User: A loop methionine, flanked by a proline and a cysteine, stands out at this site on a bacterial CopZ zinc binding domain-containing protein.

The target is: MNGEADMRNETMFKTCPMCAMNWGTRVDFLHDRTLKLNGYQADFDDLDSGLFLFTHTVDGCCTTMAIRVRDFIDLYSGDKFEQRKTGTEECPGYCLHRDRLEPCGARCECAFVREIIQIILNFPKIPA

The starting nanobody is: EVQLVESGGGLVQPGGSLRLSCAASGFTINDPGTIGWVRRAPGKGEELVARISARYGGTSYADSVKGRFTISADISKNTAYLQMNSLRVEDTAVYYCARIVYDLSRGGRDYYYWGQGTLVTVSS

The two are predicted to dock like this:
Amino acid sequence: MNGEADMRNETMFKTCPMCAMNWGTRVDFLHDRTLKLNGYQADFDDLDSGLFLFTHTVDGCCTTMAIRVRDFIDLYSGDKFEQRKTGTEECPGYCLHRDRLEPCGARCECAFVREIIQIILNFPKIPA
Amino acid sequence: EVQLVESGGGLVQPGGSLRLSCAASGFTINDPGTIGWVRRAPGKGEELVARISARYGGTSYADSVKGRFTISADISKNTAYLQMNSLRVEDTAVYYCARIVYDLSRGGRDYYYWGQGTLVTVSS
């Protein structure tokens, strides 16, 4: 394909499919107070392929965008676990519900995603 | 299990009005995503007529219905509505309630959950 498409991909993190707003970097995206992380859809077969649900809460838009966990994977560099705790007594069940964004204390394969959720939710915002 | 149940369709003369309802169960319409109305007429493809973010209040409409249709949501009843005014013969279709999310990792593909639809017939 031509080089224009490649250069555009290198300089753009995401574009809103409804209003065409562009975020050039992930930091620009995470600083934008009009973007609300309000959902997580787990993929228990491949946790990096799970989906964060962001709603672009500006007049004339309010579209919800699904973005892969892998685009945020490096936000967390702490402990990761291999044990599946989903369905066990230790698991509070949040990953089974798309609207539950609470932190999780289980030593679970999913725990690193719950940490990424907290980092995103607490990311500093720039006033609109 | 996720369910969307449409109601309120029927036969109406041109210029008339109908109000469609979409009762959701298995999720709250305050969850991430939007609720929309998609219509299918015989021999035609699907048209997204209107959508609303119940949580944030944003709406959008197809050009073919702007000014005539109004979408709304009542979170307490977990129900979305489509008020259809000034109906025209070309509005005749089966109307489906759908839940919509845009997946940016796949070029903006939409996720839909569909009810069984409600028939709206506009004829004199």
């Amino acid at each position: 394909m031509n080089g224009e498409a490649d250069m555009r991909n290198e300089t753009m993190f995401k574009t809103c499919p409804m209003c065409a707003m562009n975020w050039g970097t992930r930091v620009d995206f995470l600083h934008d107070r009009t973007l609300k992380l309000n959902g997580y859809q787990a993929d228990f077969d491949d946790l990096d392929s799970g989906l964060f649900l962001f709603t672009h809460t500006v007049d004339g838009c309010c579209t919800t965008m699904a973005i892969r966990v892998r685009d945020f994977i490096d936000l967390y560099s702490g402990d990761k676990f291999e044990q599946r705790k989903t369905g066990t007594e230790e698991c509070p069940g949040y990953c089974l519900h798309r609207d539950r964004l609470e932190p999780c204390g289980a030593r679970c394969e999913c725990a690193f995603v719950r940490e990424i959720i907290q980092i995103i939710l607490n990311f500093p915002k720039i006033p609109a | 299990e996720v369910q969307l149940v449409e109601s309120g369709g029927g036969l109406v003369q041109p210029g008339g009005s109908l109000r469609l309802s979409c009762a959701a169960s298995g999720f709250t319409i305050n969850d991430p995503g939007t609720i929309g109305w998609v219509r299918r007429a015989p021999g035609k493809g699907e048209e997204l007529v209107a959508r609303i973010s119940a949580r944030y209040g944003g709406t959008s409409y197809a050009d073919s219905v702007k000014g005539r249709f109004t979408i709304s949501a009542d979170i307490s009843k977990n129900t979305a509505y489509l008020q259809m005014n000034s109906l025209r013969v070309e509005d005749t279709a089966v109307y489906y309630c759908a839940r919509i999310v845009y997946d940016l990792s796949r070029g903006g593909r939409d996720y839909y959950y569909w009810g069984q639809g409600t028939l709206v017939t506009v004829s004199s």

How should I read the trials?

Reply: Every structure and outcome reflects a computed view of the interface, not a laboratory measurement. Each trial edits the reference, the best binder so far. Numbering is sequential along each chain, without an antibody scheme.

User: Suppose Asp103 to Asn were present. Would the binder be poorer?

Reply: Yes, it is predicted to be poorer. Asp103, in CDR3, rests against the target's Ala66, and with Asn no reliable pose emerges. The negative charge may suit the target's nearby Arg68.

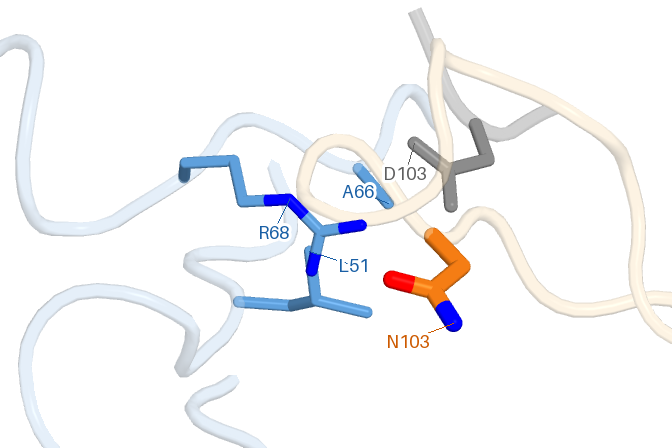
Asp103 to Asn is overlaid on the earlier pose, with the old side chain gray, the new orange, and target Leu51, Ala66 and Arg68 blue. The close-ups each come from a single predicted structure, whose polar contacts are dashed; some don't hold up in repeat predictions, and the text doesn't count them.

User: Does Ser105 to Gly weaken binding?

Reply: Yes, predicted binding is weaker. This CDR3 serine touches and hydrogen-bonds to the target's Arg68. Glycine leaves the binder's placement uncertain, perhaps by removing the hydroxyl and loosening the loop.

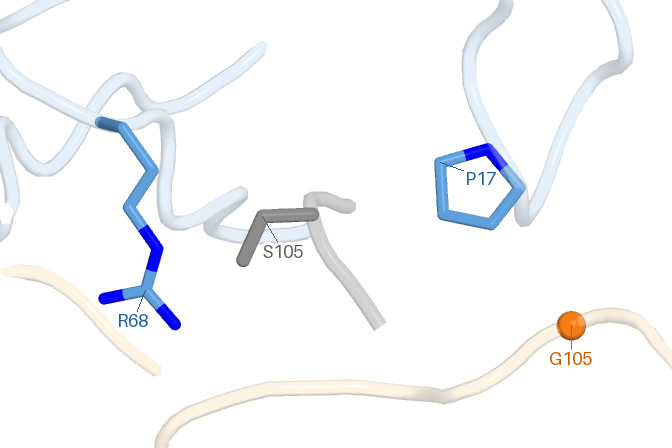
Ser105 to Gly is overlaid on the earlier pose near target Pro17 and Arg68.

User: Would Arg51 to Gly with Arg99 to Tyr be a step backward?

Reply: No, a large predicted step forward, and both edits enter the reference. In CDR2, Arg51 contacts the target's Met18 and Cys61 backbone, whereas Gly only grazes Cys62. The binder's Ser60 now meets Met18, and its Thr34 bonds to the Cys62 backbone. In CDR3, Tyr99 removes a positive charge beside the target's Arg98. Less repulsion may help, but neither edit can be credited alone.

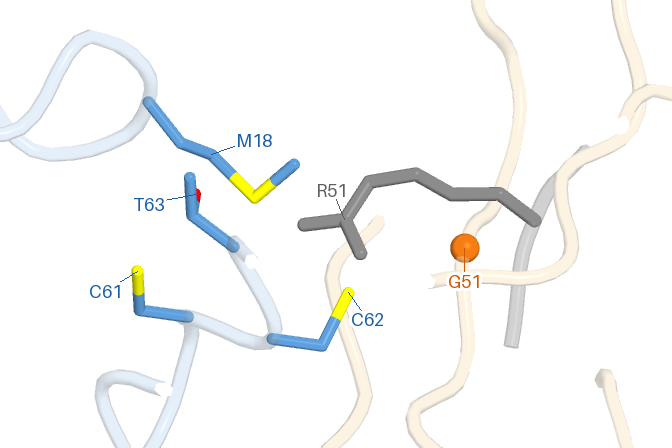
Arg51 to Gly appears with target Met18, Cys61 and Cys62.

User: Suppose we add Thr34 to Asn. Is the binder poorer?

Reply: No, it is modelled as better and becomes the reference. In CDR1, Thr34 hydrogen-bonds to the target's backbone at Cys62, while Asn reaches both Cys62 and Thr64. An amide can donate and accept hydrogen bonds, which probably suits this exposed strand.

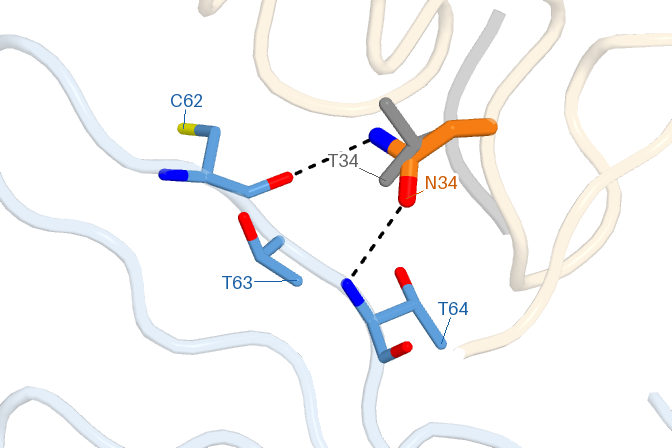
Thr34 to Asn appears with target Cys62, Thr63 and Thr64.

User: Does Leu104 to Phe make binding weaker?

Reply: No, stronger in the prediction, so Phe is kept. Both CDR3 residues lie against the target's Lys14, Met65 and Ile67 and pair with its Ala66 backbone, but Phe touches Thr15 in place of Pro17. The larger ring plausibly fills this mostly nonpolar patch better.

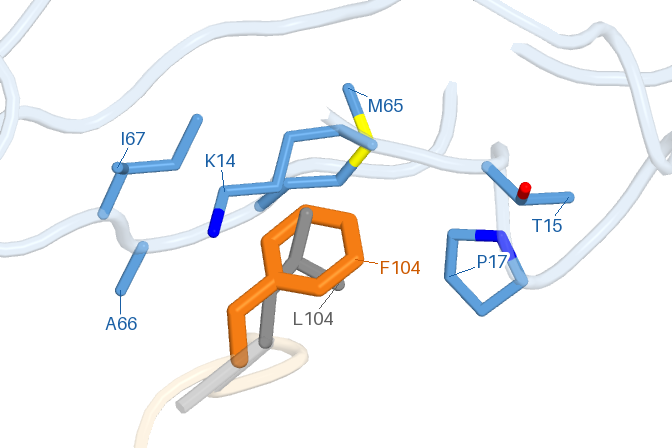
Leu104 to Phe is shown among target Lys14, Thr15, Met65 and Ile67.

User: Would Pro32 to Ser set the binder back?

Reply: Yes, computed binding worsens. This CDR1 proline nestles against the target's Asn38, Gly39, Leu53 and Asp99, while serine only brushes Asn38. A small polar side chain seems unable to replace the ring's packing.

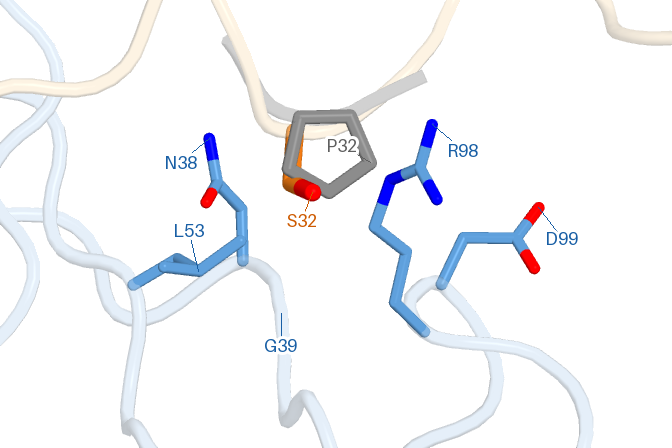
Pro32 to Ser is shown near target Asn38, Gly39, Leu53 and Asp99.

User: Suppose Tyr112 to Pro were present. Would that be a poorer binder?

Reply: Yes, a poorer one is expected. Tyr112, in CDR3, hydrogen-bonds to the target's Gln41 and leans on both it and Arg98. Proline holds no lasting contact, probably for lack of reach and a hydroxyl.

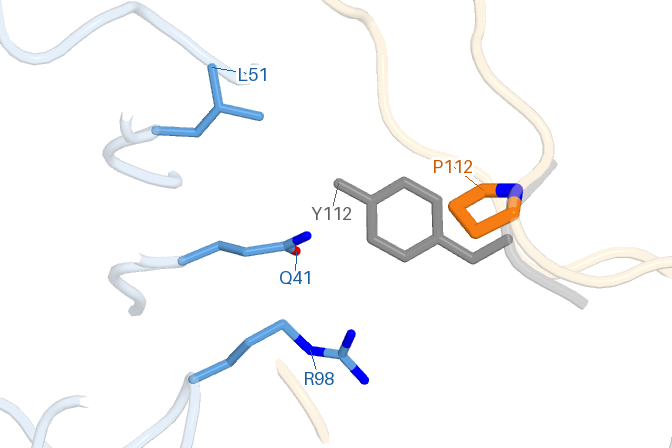
Tyr112 to Pro appears with target Gln41, Leu51 and Arg98.

User: Does Tyr112 to Phe weaken the binder?

Reply: Yes, it is predicted to be far weaker. Phe loses the hydrogen bond and merely skims the target's Gln41 and Leu51, suggesting that the hydroxyl anchors the ring. The contacts do not explain why Phe costs more than Pro.

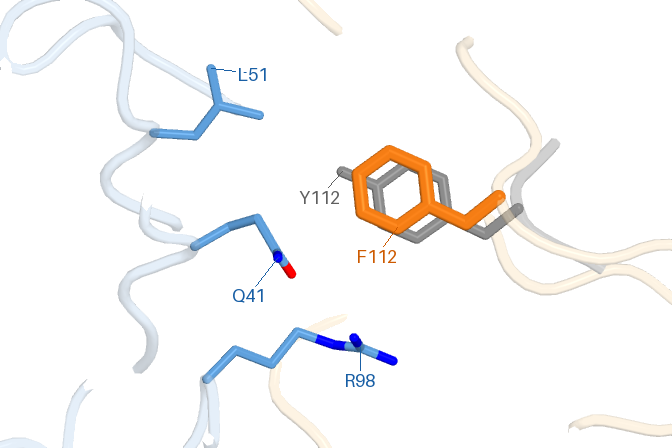
Tyr112 to Phe is drawn beside target Gln41, Leu51 and Arg98.

User: Would Gly33 to Thr be a step backward?

Reply: Yes, a large one in the prediction. This CDR1 glycine lightly touches the target's Thr64, and threonine yields no dependable pose. A side chain may crowd the strand or distort the loop.

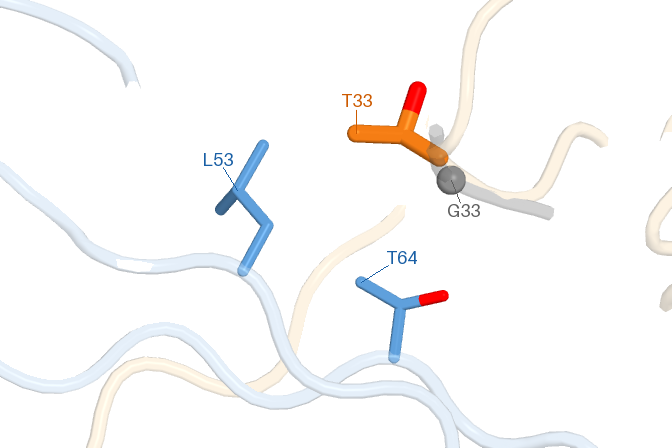
Gly33 to Thr appears with target Leu53 and Thr64.

User: Suppose Gly33 to Asn and Phe104 to Trp come together. Is the binder poorer?

Reply: Yes, much poorer as modelled. Gly33 sits by the target's Thr64 and Phe104 covers the patch around Met65, but the variant cannot be placed reliably. Both edits add bulk, and either could be responsible.

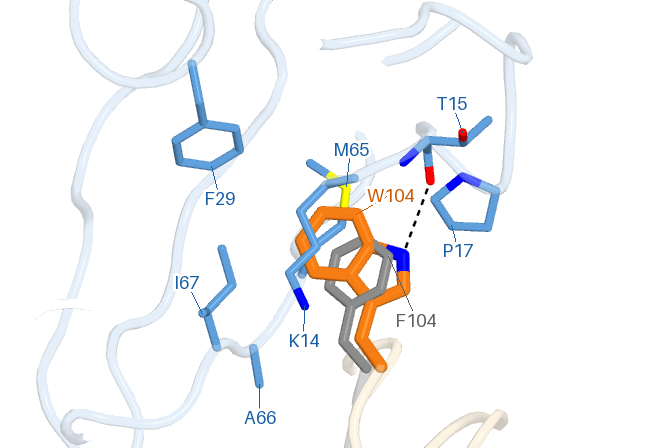
Phe104 to Trp is shown among target Lys14, Phe29, Met65 and Ile67.

User: Does Tyr99 to Asn make binding weaker?

Reply: No, predicted binding is stronger, and this becomes the reference. Tyr scarcely reaches the target's Arg98, whereas Asn hydrogen-bonds to it, so a compact neutral acceptor seems to fit. The binder's Pro32 and Arg55 also gain hydrogen bonds, to the target's Thr64 and Asn38 respectively, though its Tyr113 loses one to Arg98.

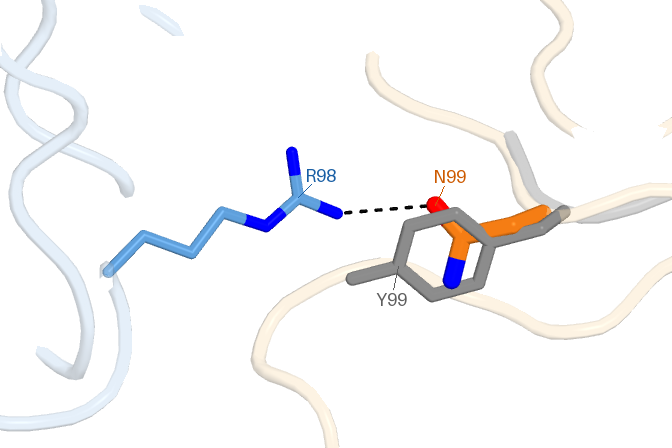
Tyr99 to Asn is drawn beside target Arg98.

User: Would Ser53 to Gln with Tyr56 to Leu be a step backward?

Reply: No, the prediction is more like standing still, and the reference stays. In CDR2, Gln53 trades packing against the target's Cys62 for several glancing contacts. Leu56 retains the target's Lys36, Asn38 and Thr55 but loses Thr57. These positions may be tolerant, or the edits may offset each other.

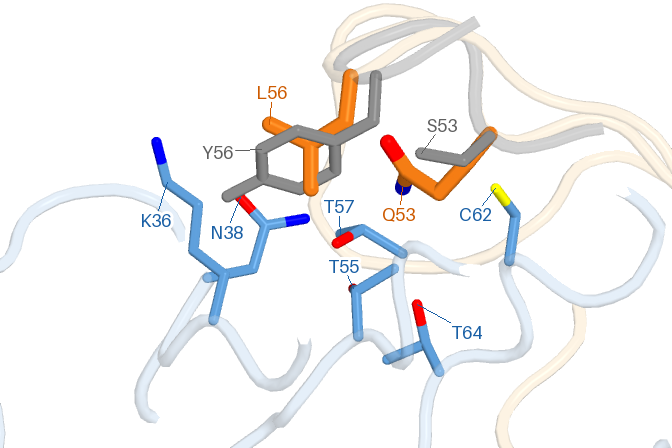
Ser53 to Gln and Tyr56 to Leu appear with target Lys36, Asn38, Thr55 and Cys62.

User: Suppose Phe104 to Gly were present. Would binding be poorer?

Reply: Yes, far poorer by prediction. The ring's packing shrinks to faint touches around the target's Lys14 and Met65, and the backbone bond to Ala66 disappears. The side chain may both fill the patch and steady the pairing.

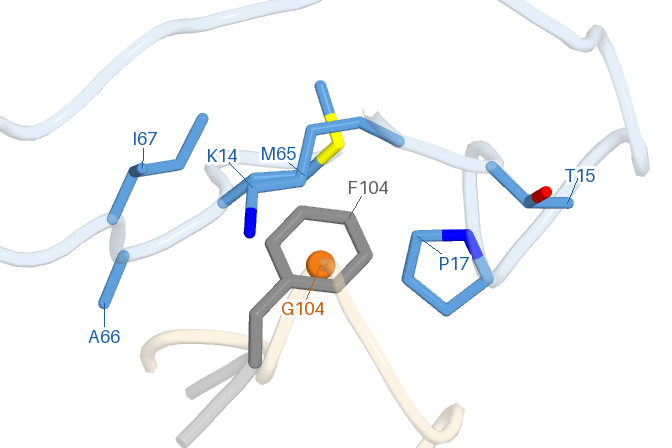
Phe104 to Gly is shown among target Lys14, Met65, Ala66 and Ile67.

User: Does Tyr102 to Arg weaken binding?

Reply: Yes, computed binding is much weaker. Tyr102, in CDR3, lies on the target's Pro17 and pairs backbone to backbone with Thr64 and Ala66. Arginine gives no trustworthy pose, perhaps because a flexible, charged chain replaces the ring poorly.

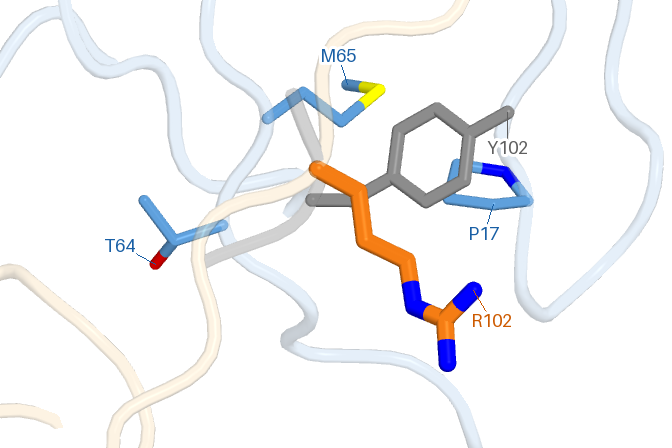
Tyr102 to Arg appears with target Pro17, Thr64 and Met65.

User: Would Val101 to Asp be a setback?

Reply: Yes, predicted binding worsens sharply. This CDR3 valine sits against the target's Ala66, and with Asp the pose is uncertain. Burying a charge there is probably costly.

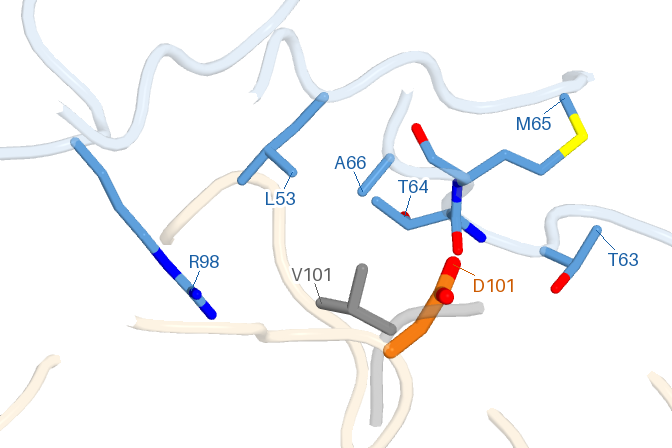
Val101 to Asp is overlaid on the earlier pose near target Leu53, Thr64 and Ala66.

User: Suppose Phe104 to Ala accompanies Ser105 to Gly. Is the binder poorer?

Reply: Yes, it is expected to be far poorer. Ala104 keeps the target's Met65, Ile67 and the Ala66 backbone bond but loses Lys14, Thr15 and Pro17. Gly105 gives up the target's Arg68, which forms a salt bridge with the binder's Asp103 instead. That apparently fails to compensate, and both edits may contribute.

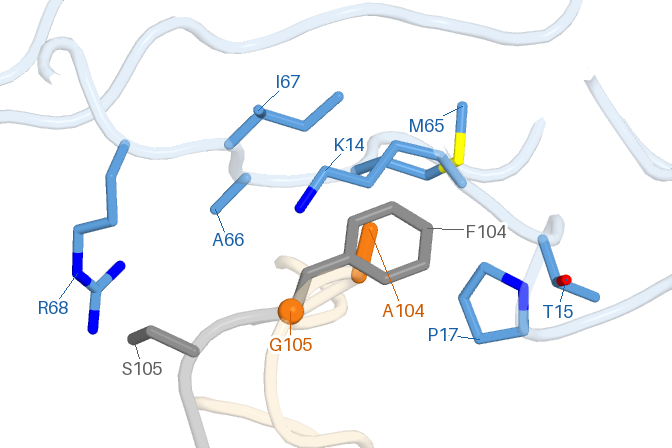
Phe104 to Ala and Ser105 to Gly appear with target Lys14, Met65, Ile67 and Arg68.

User: Which design comes out best, and what does this target want?

Reply: The best carries Thr34 to Asn, Arg51 to Gly, Arg99 to Asn and Leu104 to Phe, and is predicted to bind far better than the start.

Its sequence is: EVQLVESGGGLVQPGGSLRLSCAASGFTINDPGNIGWVRRAPGKGEELVAGISARYGGTSYADSVKGRFTISADISKNTAYLQMNSLRVEDTAVYYCANIVYDFSRGGRDYYYWGQGTLVTVSS

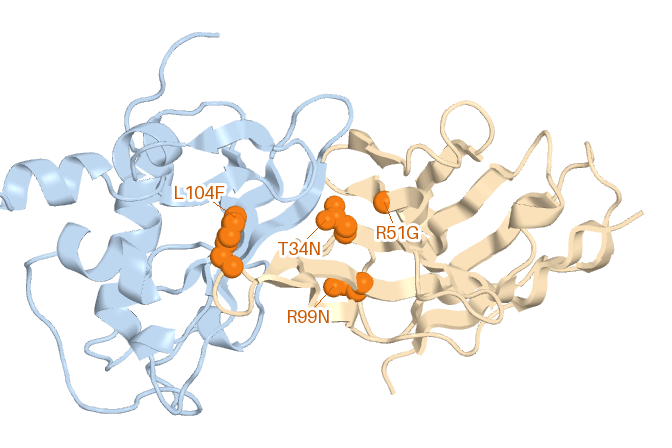
The whole complex shows the target pale blue, the binder pale orange, and side chains that differ from the start as orange spheres.

The predictions favor a CDR3 whose backbone pairs with the target's strand at Thr64 and Ala66, supported by nonpolar Val101 and aromatic Tyr102 and Phe104. Around that core they prefer the binder's acidic Asp103, hydroxyls on Ser105 and Tyr112, and a neutral amide at 99 facing the target's Arg98. In CDR1 they favor Pro32 for packing, tiny Gly33, and Asn34 to bond with the target's backbone.

They argue against enlarging binder position 33, shrinking 104, placing charge at 101 or 102, or removing those hydroxyls. A positive charge facing the target's Arg98 also looks unfavorable, although no trial isolates that effect.